The target is a HigA family addiction module antidote protein from Duganella, and the sequence used here may represent a single domain of it. The site in question is a largely helical, mostly nonpolar surface that also carries an acidic side chain and takes in some neighbouring loop residues. The binder is a 124-residue nanobody (VHH).

Target sequence: MSASLQEIHPGEILREEFMKPLGLSEAELVSALDVPGGELIALIAEAGPVTQNLARALAAHFKVSVQFWLNLQAAYDAGMKENGGRQ

Starting nanobody sequence: EVQLVESGGRLVRTGGSLRLSCAASGFTFSSYSMGWFRQAPGKEREVVAAILKSLDQPEHADFVKGRFTISRDNAKNTVYLQMNSLKPEDTAVYYCAAGRSFITILGGTGNNYWGQGTQVTVSS

This is the structural model for those sequences.
């Protein structure tokens, strides 16, 4: 596993690599994405995952691929199994 | 002093391949997202590919999908662009860029660092 010692939640990537550099608040992004706000708010708070709907909406808004977002979630899930839940 | 030095650009035939390299110095390489851009005569500079810091997650422009691959080697402070199945439309100056955020690399905006460029010419 080539992941860092820290498992990086996709919500952190959304905040630090997209929202902060663009000056976007949570409220602005919720309005802009036109998705149920609960999933997006949970993602931003690192309390929920990148869902399929979020991946599509984020990709369309930020002009990145859907797979980019899904890959971030998959890497996080794999890292969490390695560090915290592996049996 | 921050430096980005591109290399590998040359004349190649349609269908050919090239690998571009960008050697970086003067900053903590692993703390920066990296990108490749190109600018053809009379056109605006456009993002070709970018690679996220920390996770090395790549993103490629649709017009190079399946033909170009960005990668990075943090041990060598170098980012690469492997270019396959080259077309005359790929003729451009290719620029390496470094930014502290992925979105500013993708958009070509903000206070990114830029290299001097390397010329790629694809003949028919």
């Amino acid at each position: 596993m080539s992941a860092s010692l820290q498992e990086i939640h996709p919500g952190e990537i959304l905040r630090e690599e997209f929202m902060k550099p663009l000056g976007l608040s949570e409220a602005e992004l919720v309005s802009a994405l036109d998705v149920p706000g609960g999933e997006l708010i949970a993602l931003i708070a690192e309390a929920g995952p990148v869902t399929q709907n979020l991946a599509r909406a984020l990709a369309a808004h930020f002009k990145v691929s859907v797979q980019f977002w899904l890959n971030l979630q998959a890497a996080y899930d794999a890292g969490m199994k390695e560090n915290g839940g592996r049996q | 002093e921050v430096q980005l030095v591109e290399s590998g650009g040359r004349l190649v035939r349609t269908g050919g391949s090239l690998r571009l390299s960008c050697a970086a110095s003067g900053f903590t390489f692993s703390s920066y997202s990296m990108g490749w851009f190109r600018q053809a005569p009379g056109k605006e500079r456009e993002v070709v590919a970018a690679i996220l810091k920390s996770l090395d997650q790549p993103e490629h422009a649709d017009f190079v999908k399946g033909r170009f691959t960005i990668s990075r080697d943090n041990a060598k402070n170098t980012v690469y662009l492997q270019m396959n199945s080259l077309k005359p439309e790929d003729t451009a100056v290719y620029y390496c860029a470094a930014g502290r955020s992925f979105i500013t690399i993708l958009g070509g905006t903000g206070n990114n660092y830029w290299g001097q460029g390397t010329q790629v010419t694809v003949s028919s």

Residues are numbered sequentially along each chain, without an antibody numbering scheme. All structures are predicted, and each effect on binding is judged from the computed interface rather than measured.

The target's helices contribute Ile13, Glu17, Phe18, Pro21, Leu22, Phe62, Phe68, Asn71, Leu72 and Ala75 to the site, and its loops add Gln6, Ile8, Val64 and Ser65. The starting nanobody meets this surface mainly through two of its binding loops, CDR2 and CDR3. Each round mutates the nanobody and compares the variant with the parent, meaning the best design so far, which is initially the starting sequence.

The first round makes the mutation Ser54Thr in CDR2, and predicted binding is about the same. The serine only grazes target Ile8, while threonine, larger by a methyl group, brushes target Leu5, Ile8, Ile13 and Glu17 without settling against any of them. Elsewhere, the backbone hydrogen bond between binder Ile103 and target Glu17 disappears at no evident net cost. Position 54 appears peripheral, and the parent keeps its serine.

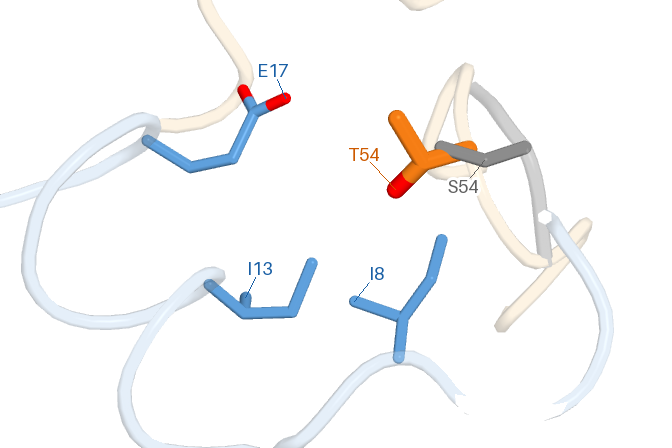
Ser54Thr is shown with the old side chain in gray, the new one in orange, and target Ile8, Ile13 and Glu17 in blue. Dashes in these pictures mark polar contacts in a single prediction; the text goes by what most predictions agree on, which may be fewer bonds.

With Gln57Tyr, also in CDR2, the second round gives a variant predicted to bind more weakly. The glutamine lies against target Phe68, Asn71 and Leu72, whereas the tyrosine variant cannot be placed reliably on the target. A rigid aromatic ring may be too bulky for the space beside this helix, and the mutation is dropped.

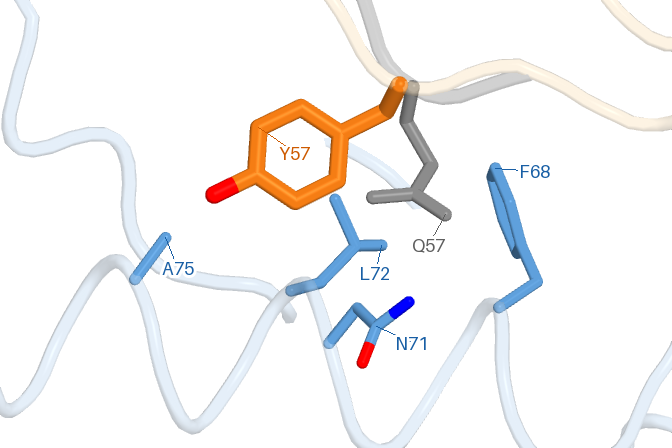
Gln57Tyr is drawn beside target Phe68, Asn71, Leu72 and Ala75.

Round three introduces Phe102Asn in CDR3, and the nanobody is predicted to bind far more weakly. In the parent, Phe102 rests against target Glu17, Phe18 and Phe68, and its backbone forms a hydrogen bond with Glu17. No dependable model of the complex emerges with asparagine. A small polar amide presumably cannot replace the broad nonpolar surface that the ring offers to the two target phenylalanines, and Phe102 is retained.

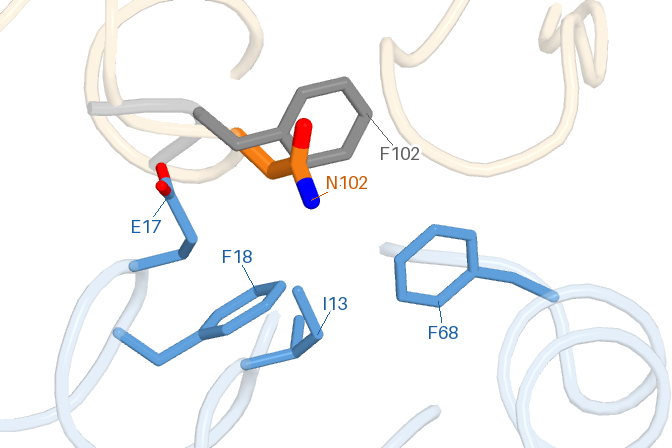
Phe102Asn appears with target Ile13, Glu17, Phe18 and Phe68.

In round four, the CDR2 mutation Glu59Trp weakens predicted binding. The glutamate sits against target Val64 and Ser65 and forms hydrogen bonds with both the backbone and the side chain of that serine. With tryptophan, the binding geometry becomes uncertain. An indole is much larger than a carboxylate and cannot accept hydrogen bonds in the same way, so either size or lost polar pairing could be responsible. The parent is unchanged.

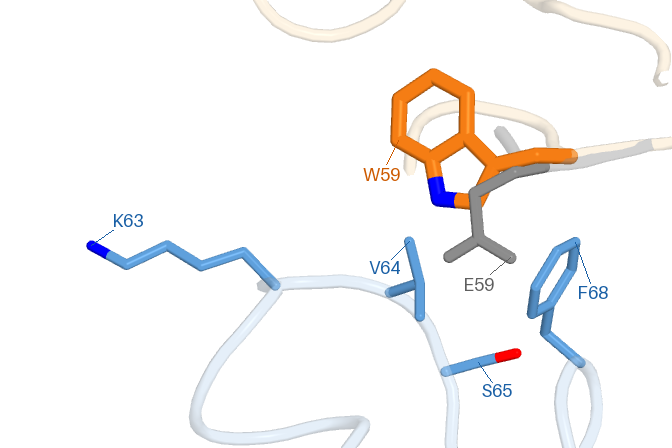
Glu59Trp is shown next to target Lys63, Val64, Ser65 and Phe68.

The fifth round, Ile103Leu in CDR3, yields a variant predicted to bind about as tightly as the parent. Isoleucine contacts target Glu17, Phe18, Pro21, Leu22 and Phe62, and shares a main-chain hydrogen bond with Glu17. Leucine keeps only the contacts with Phe18 and Leu22. The shorter list does not by itself explain an even outcome, although these two nonpolar partners may be the ones that matter most. Isoleucine stays.

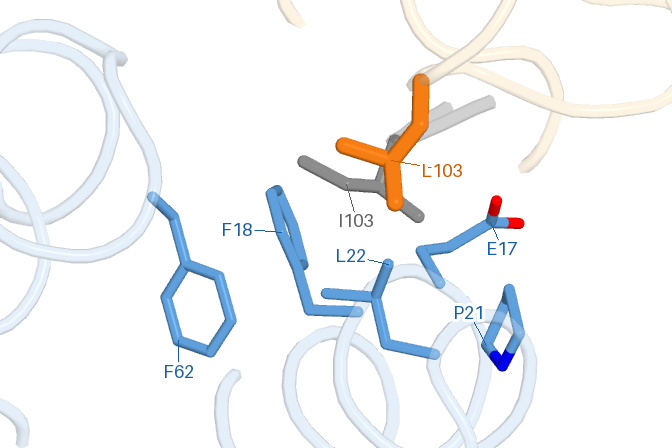
Ile103Leu is drawn among target Glu17, Phe18, Pro21, Leu22 and Phe62.

Round six places Leu52Asn in CDR2, and this variant is predicted to bind more weakly. The leucine leans on target Ile13 and Glu17, while the asparagine variant has no trustworthy placement. Because the two side chains are similar in size and branching, the loss of hydrophobic character next to Ile13 is a plausible cause. The mutation is not kept.

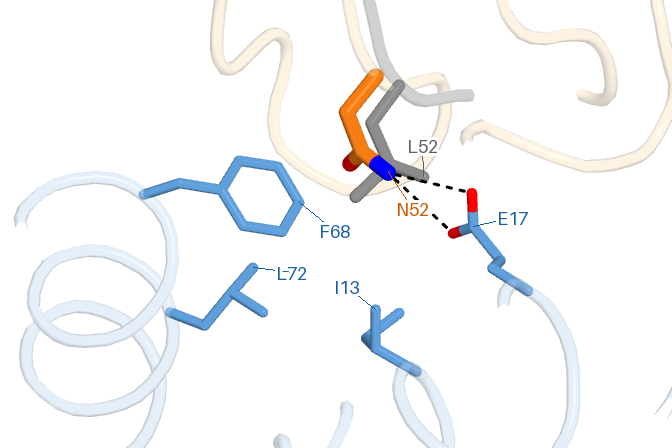
Leu52Asn is shown with target Ile13, Glu17, Phe68 and Leu72.

Glu59Tyr, in round seven, is predicted to make the nanobody bind more weakly. The model is too uncertain to show what, if anything, replaces the glutamate's hydrogen bonds to target Ser65. Tyrosine has a hydroxyl, but at the end of a long, rigid ring it is probably a poor substitute for two carboxylate oxygens. Glutamate remains in the parent.

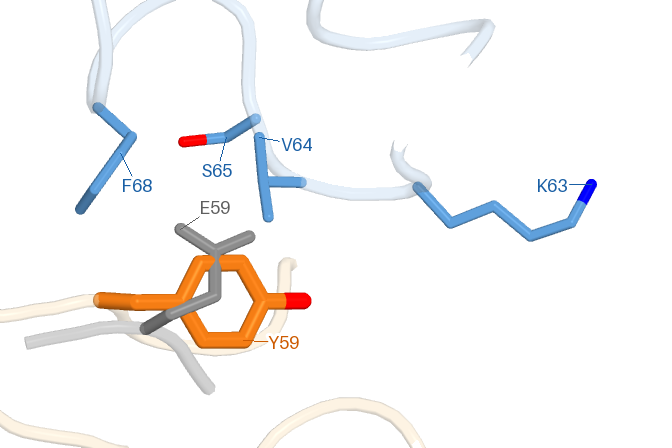
Glu59Tyr appears alongside target Lys63, Val64, Ser65 and Phe68.

Round eight tests Glu59Arg, and the variant is predicted to bind far more weakly. The defined contact with target Val64 and Ser65 gives way to an unresolved arrangement. Arginine reverses the charge and presents hydrogen-bond donors where glutamate presents acceptors. Together with the aromatic substitutions, this suggests that the target loop prefers a modestly sized acceptor, and the parent again stands.

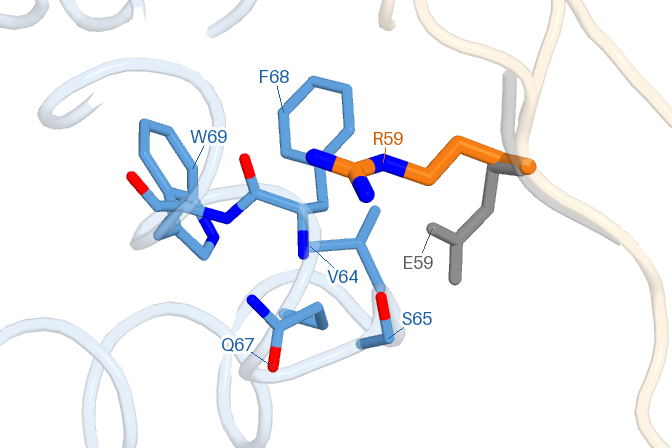
Glu59Arg, laid onto the parent's pose, is shown with target Val64, Ser65, Gln67, Phe68 and Trp69.

The ninth round combines Leu52Asp and Pro58Leu in CDR2, and predicted binding is much weaker. In the parent, Leu52 meets target Ile13 and Glu17, and Pro58 only skims target Phe68; neither new residue can be located with confidence. Aspartate would bring a negative charge close to Glu17 while removing nonpolar surface, and losing the proline could loosen the loop. The two effects cannot be separated, and both mutations are discarded.

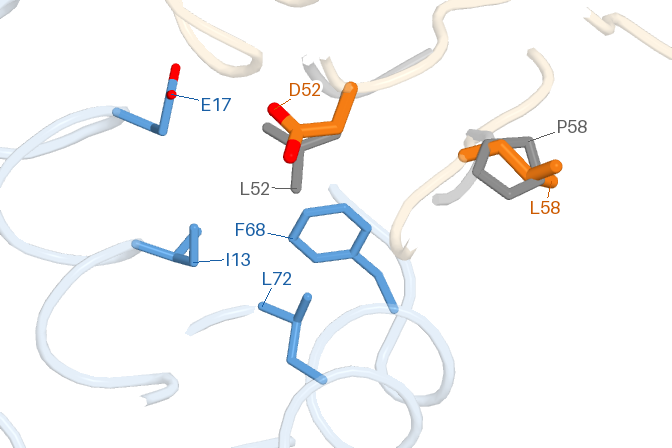
Leu52Asp and Pro58Leu are superimposed on the parent's pose, with target Ile13, Glu17, Phe68 and Leu72.

Round ten pairs Leu55Tyr with Glu59Tyr, both in CDR2, giving a variant predicted to bind more weakly. The parent's Leu55 lies against target Ile8 and Ile13 while Glu59 holds target Ser65, but the double mutant offers no reliable contacts for comparison. Since Glu59Tyr alone already weakens predicted binding, little can be concluded about tyrosine at position 55. Neither mutation is carried forward.

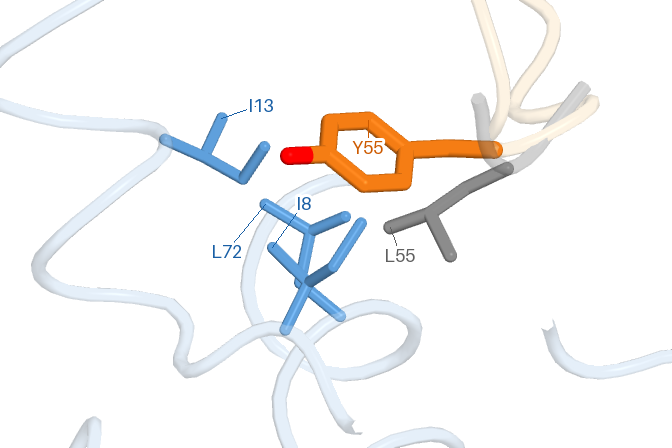
Leu55Tyr is overlaid on the parent's pose beside target Ile8, Ile13 and Leu72.

Round eleven joins Ser33Asn in CDR1 with Gln57Val in CDR2, and the variant is predicted to bind far more tightly. Ser33 hardly reaches target Glu17, whereas the longer asparagine forms a hydrogen bond with it. Val57 keeps the glutamine's contacts with target Phe68 and Leu72 and gives up the one with Asn71. An amide donor suits a carboxylate, and a compact hydrocarbon suits two nonpolar neighbours, so either mutation could contribute, but neither is tested alone. The double mutant becomes the parent.

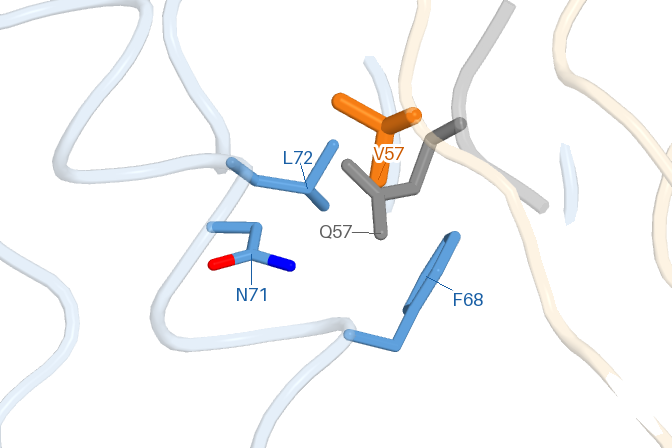
Gln57Val is shown against target Phe68, Asn71 and Leu72.

Against this new parent, the Leu52Val variant of round twelve is predicted to bind more weakly. Leu52 now contacts target Ile13, Glu17 and Phe68, and the shorter valine reaches only Ile13 and Phe68. Binder Lys53 gains contact with target Glu17, and binder Val57 with target Asn71, but these evidently do not compensate. Position 52 seems to need reach as well as hydrophobicity, and leucine is retained.

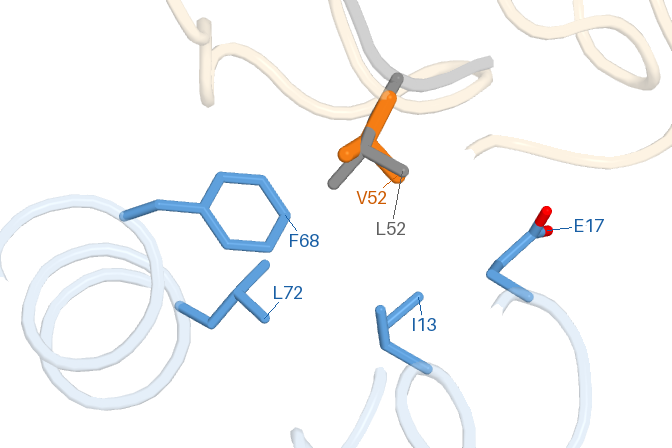
Leu52Val is drawn with target Ile13, Glu17, Phe68 and Leu72.

In round thirteen, Ile103Met in CDR3 leads to weaker predicted binding. The parent's isoleucine touches target Phe18, Pro21 and Leu22 and makes the backbone hydrogen bond with Glu17, while methionine retains only Phe18. Leucine, in the earlier parent, also loses that hydrogen bond but keeps Leu22 and is tolerated. A branched side chain spanning Phe18 and Leu22 may therefore fit better than a flexible, linear one. Ile103 is kept.

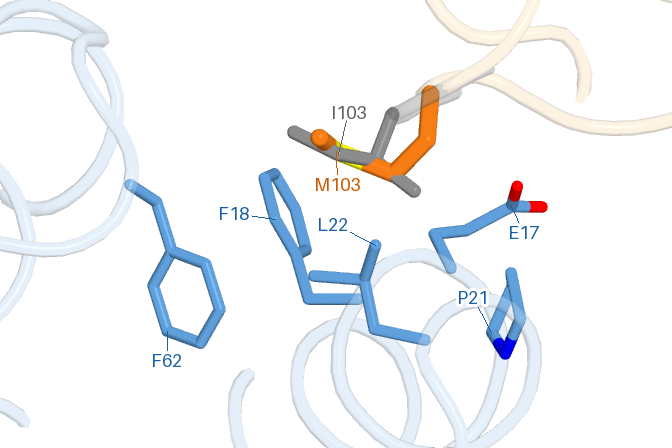
Ile103Met appears among target Glu17, Phe18, Pro21, Leu22 and Phe62.

Thr104Ala, the CDR3 mutation of round fourteen, leaves predicted binding essentially unchanged. The threonine makes only a glancing contact with target Pro21, and alanine has no persistent contact at all. The hydroxyl and methyl groups thus seem to add little at this edge of the interface, and the parent stays as it is.

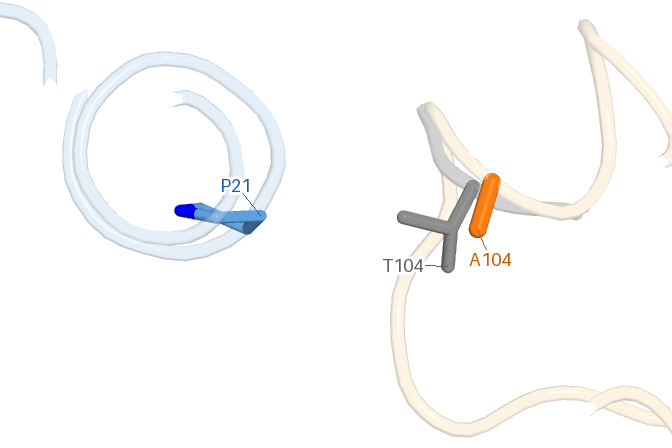
Thr104Ala is shown near target Pro21.

Round fifteen makes Leu55Pro in CDR2, and the nanobody is predicted to bind more tightly. In the current parent, the leucine rests only on target Ile8. Proline nestles among target Ile8, Ile13, Leu72 and Ala75, and binder Val57 also picks up target Asn71. The compact ring probably lets the loop sit closer to this nonpolar cluster, and its restricted backbone may help to hold that shape. Pro55 joins Asn33 and Val57 in the parent.

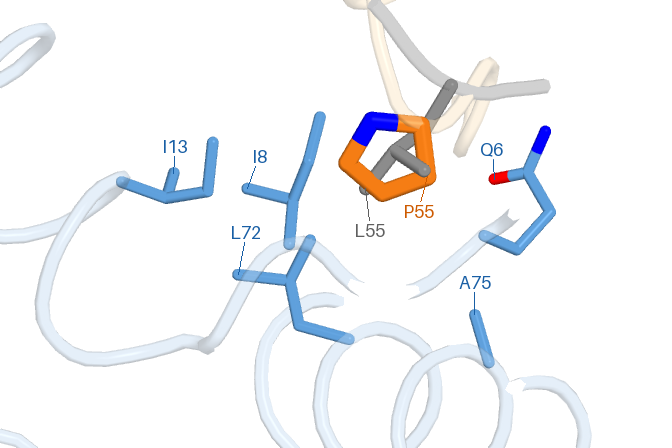
Leu55Pro is drawn with target Gln6, Ile8, Ile13, Leu72 and Ala75.

Round sixteen introduces Ile105Leu in CDR3, for a variant predicted to bind more tightly. Neither the isoleucine nor the leucine touches the target consistently, so the contacts do not explain the result. An indirect effect on the conformation of CDR3 is possible but remains conjecture. The mutation is carried forward.

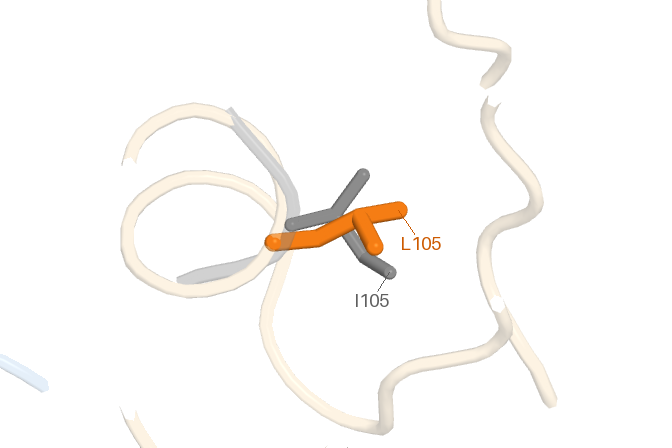
Ile105Leu is shown alone, with no target residue close enough to be drawn.

The best design overall carries Ser33Asn, Leu55Pro, Gln57Val and Ile105Leu. It is predicted to bind far more tightly than the starting nanobody, and its interface is modelled with confidence.

Final nanobody sequence: EVQLVESGGRLVRTGGSLRLSCAASGFTFSSYNMGWFRQAPGKEREVVAAILKSPDVPEHADFVKGRFTISRDNAKNTVYLQMNSLKPEDTAVYYCAAGRSFITLLGGTGNNYWGQGTQVTVSS

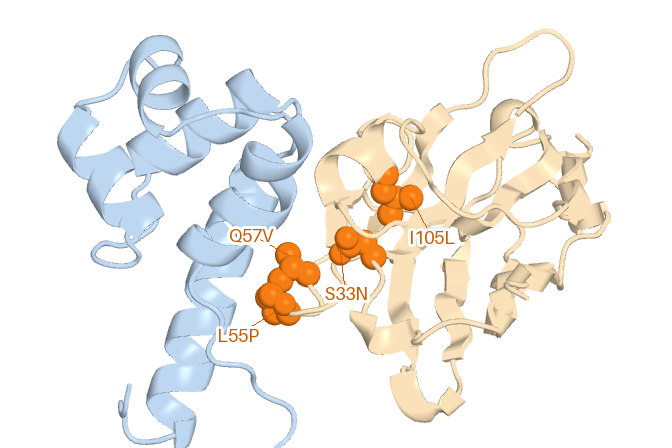
The whole final complex is shown with the target in pale blue, the binder in pale orange, and the side chains that differ from the start as orange spheres.

Taken together, the predictions favour a binder that covers the target's nonpolar surface with well-fitted hydrophobic side chains and supplies polar partners for target Glu17 and Ser65. Glu17 is the polar hub, receiving a salt bridge from binder Lys53, a hydrogen bond from Asn33, and backbone hydrogen bonds from Phe102 and Ile103. Ser65 pairs with binder Glu59, where the carboxylate is preferred to every replacement tried.

In CDR2, the models favour leucine at position 52 against target Ile13, Glu17 and Phe68, and proline at 55 among target Ile8, Ile13, Leu72 and Ala75. A small nonpolar residue at 57 suits target Phe68 and Leu72, although the evidence for Val57 is shared with Asn33. In CDR3, they favour an aromatic ring at 102 against target Phe18 and Phe68 and a branched aliphatic residue at 103 against Phe18 and Leu22, with binder Ser101 resting on target Pro21. Leucine is preferred at 105 for reasons the contacts do not reveal, and positions 54 and 104 tolerate the small changes tried. The predictions argue against polar or shortened side chains at 52, tyrosine at 57, aromatic or positively charged residues at 59, a small polar residue at 102, and methionine at 103.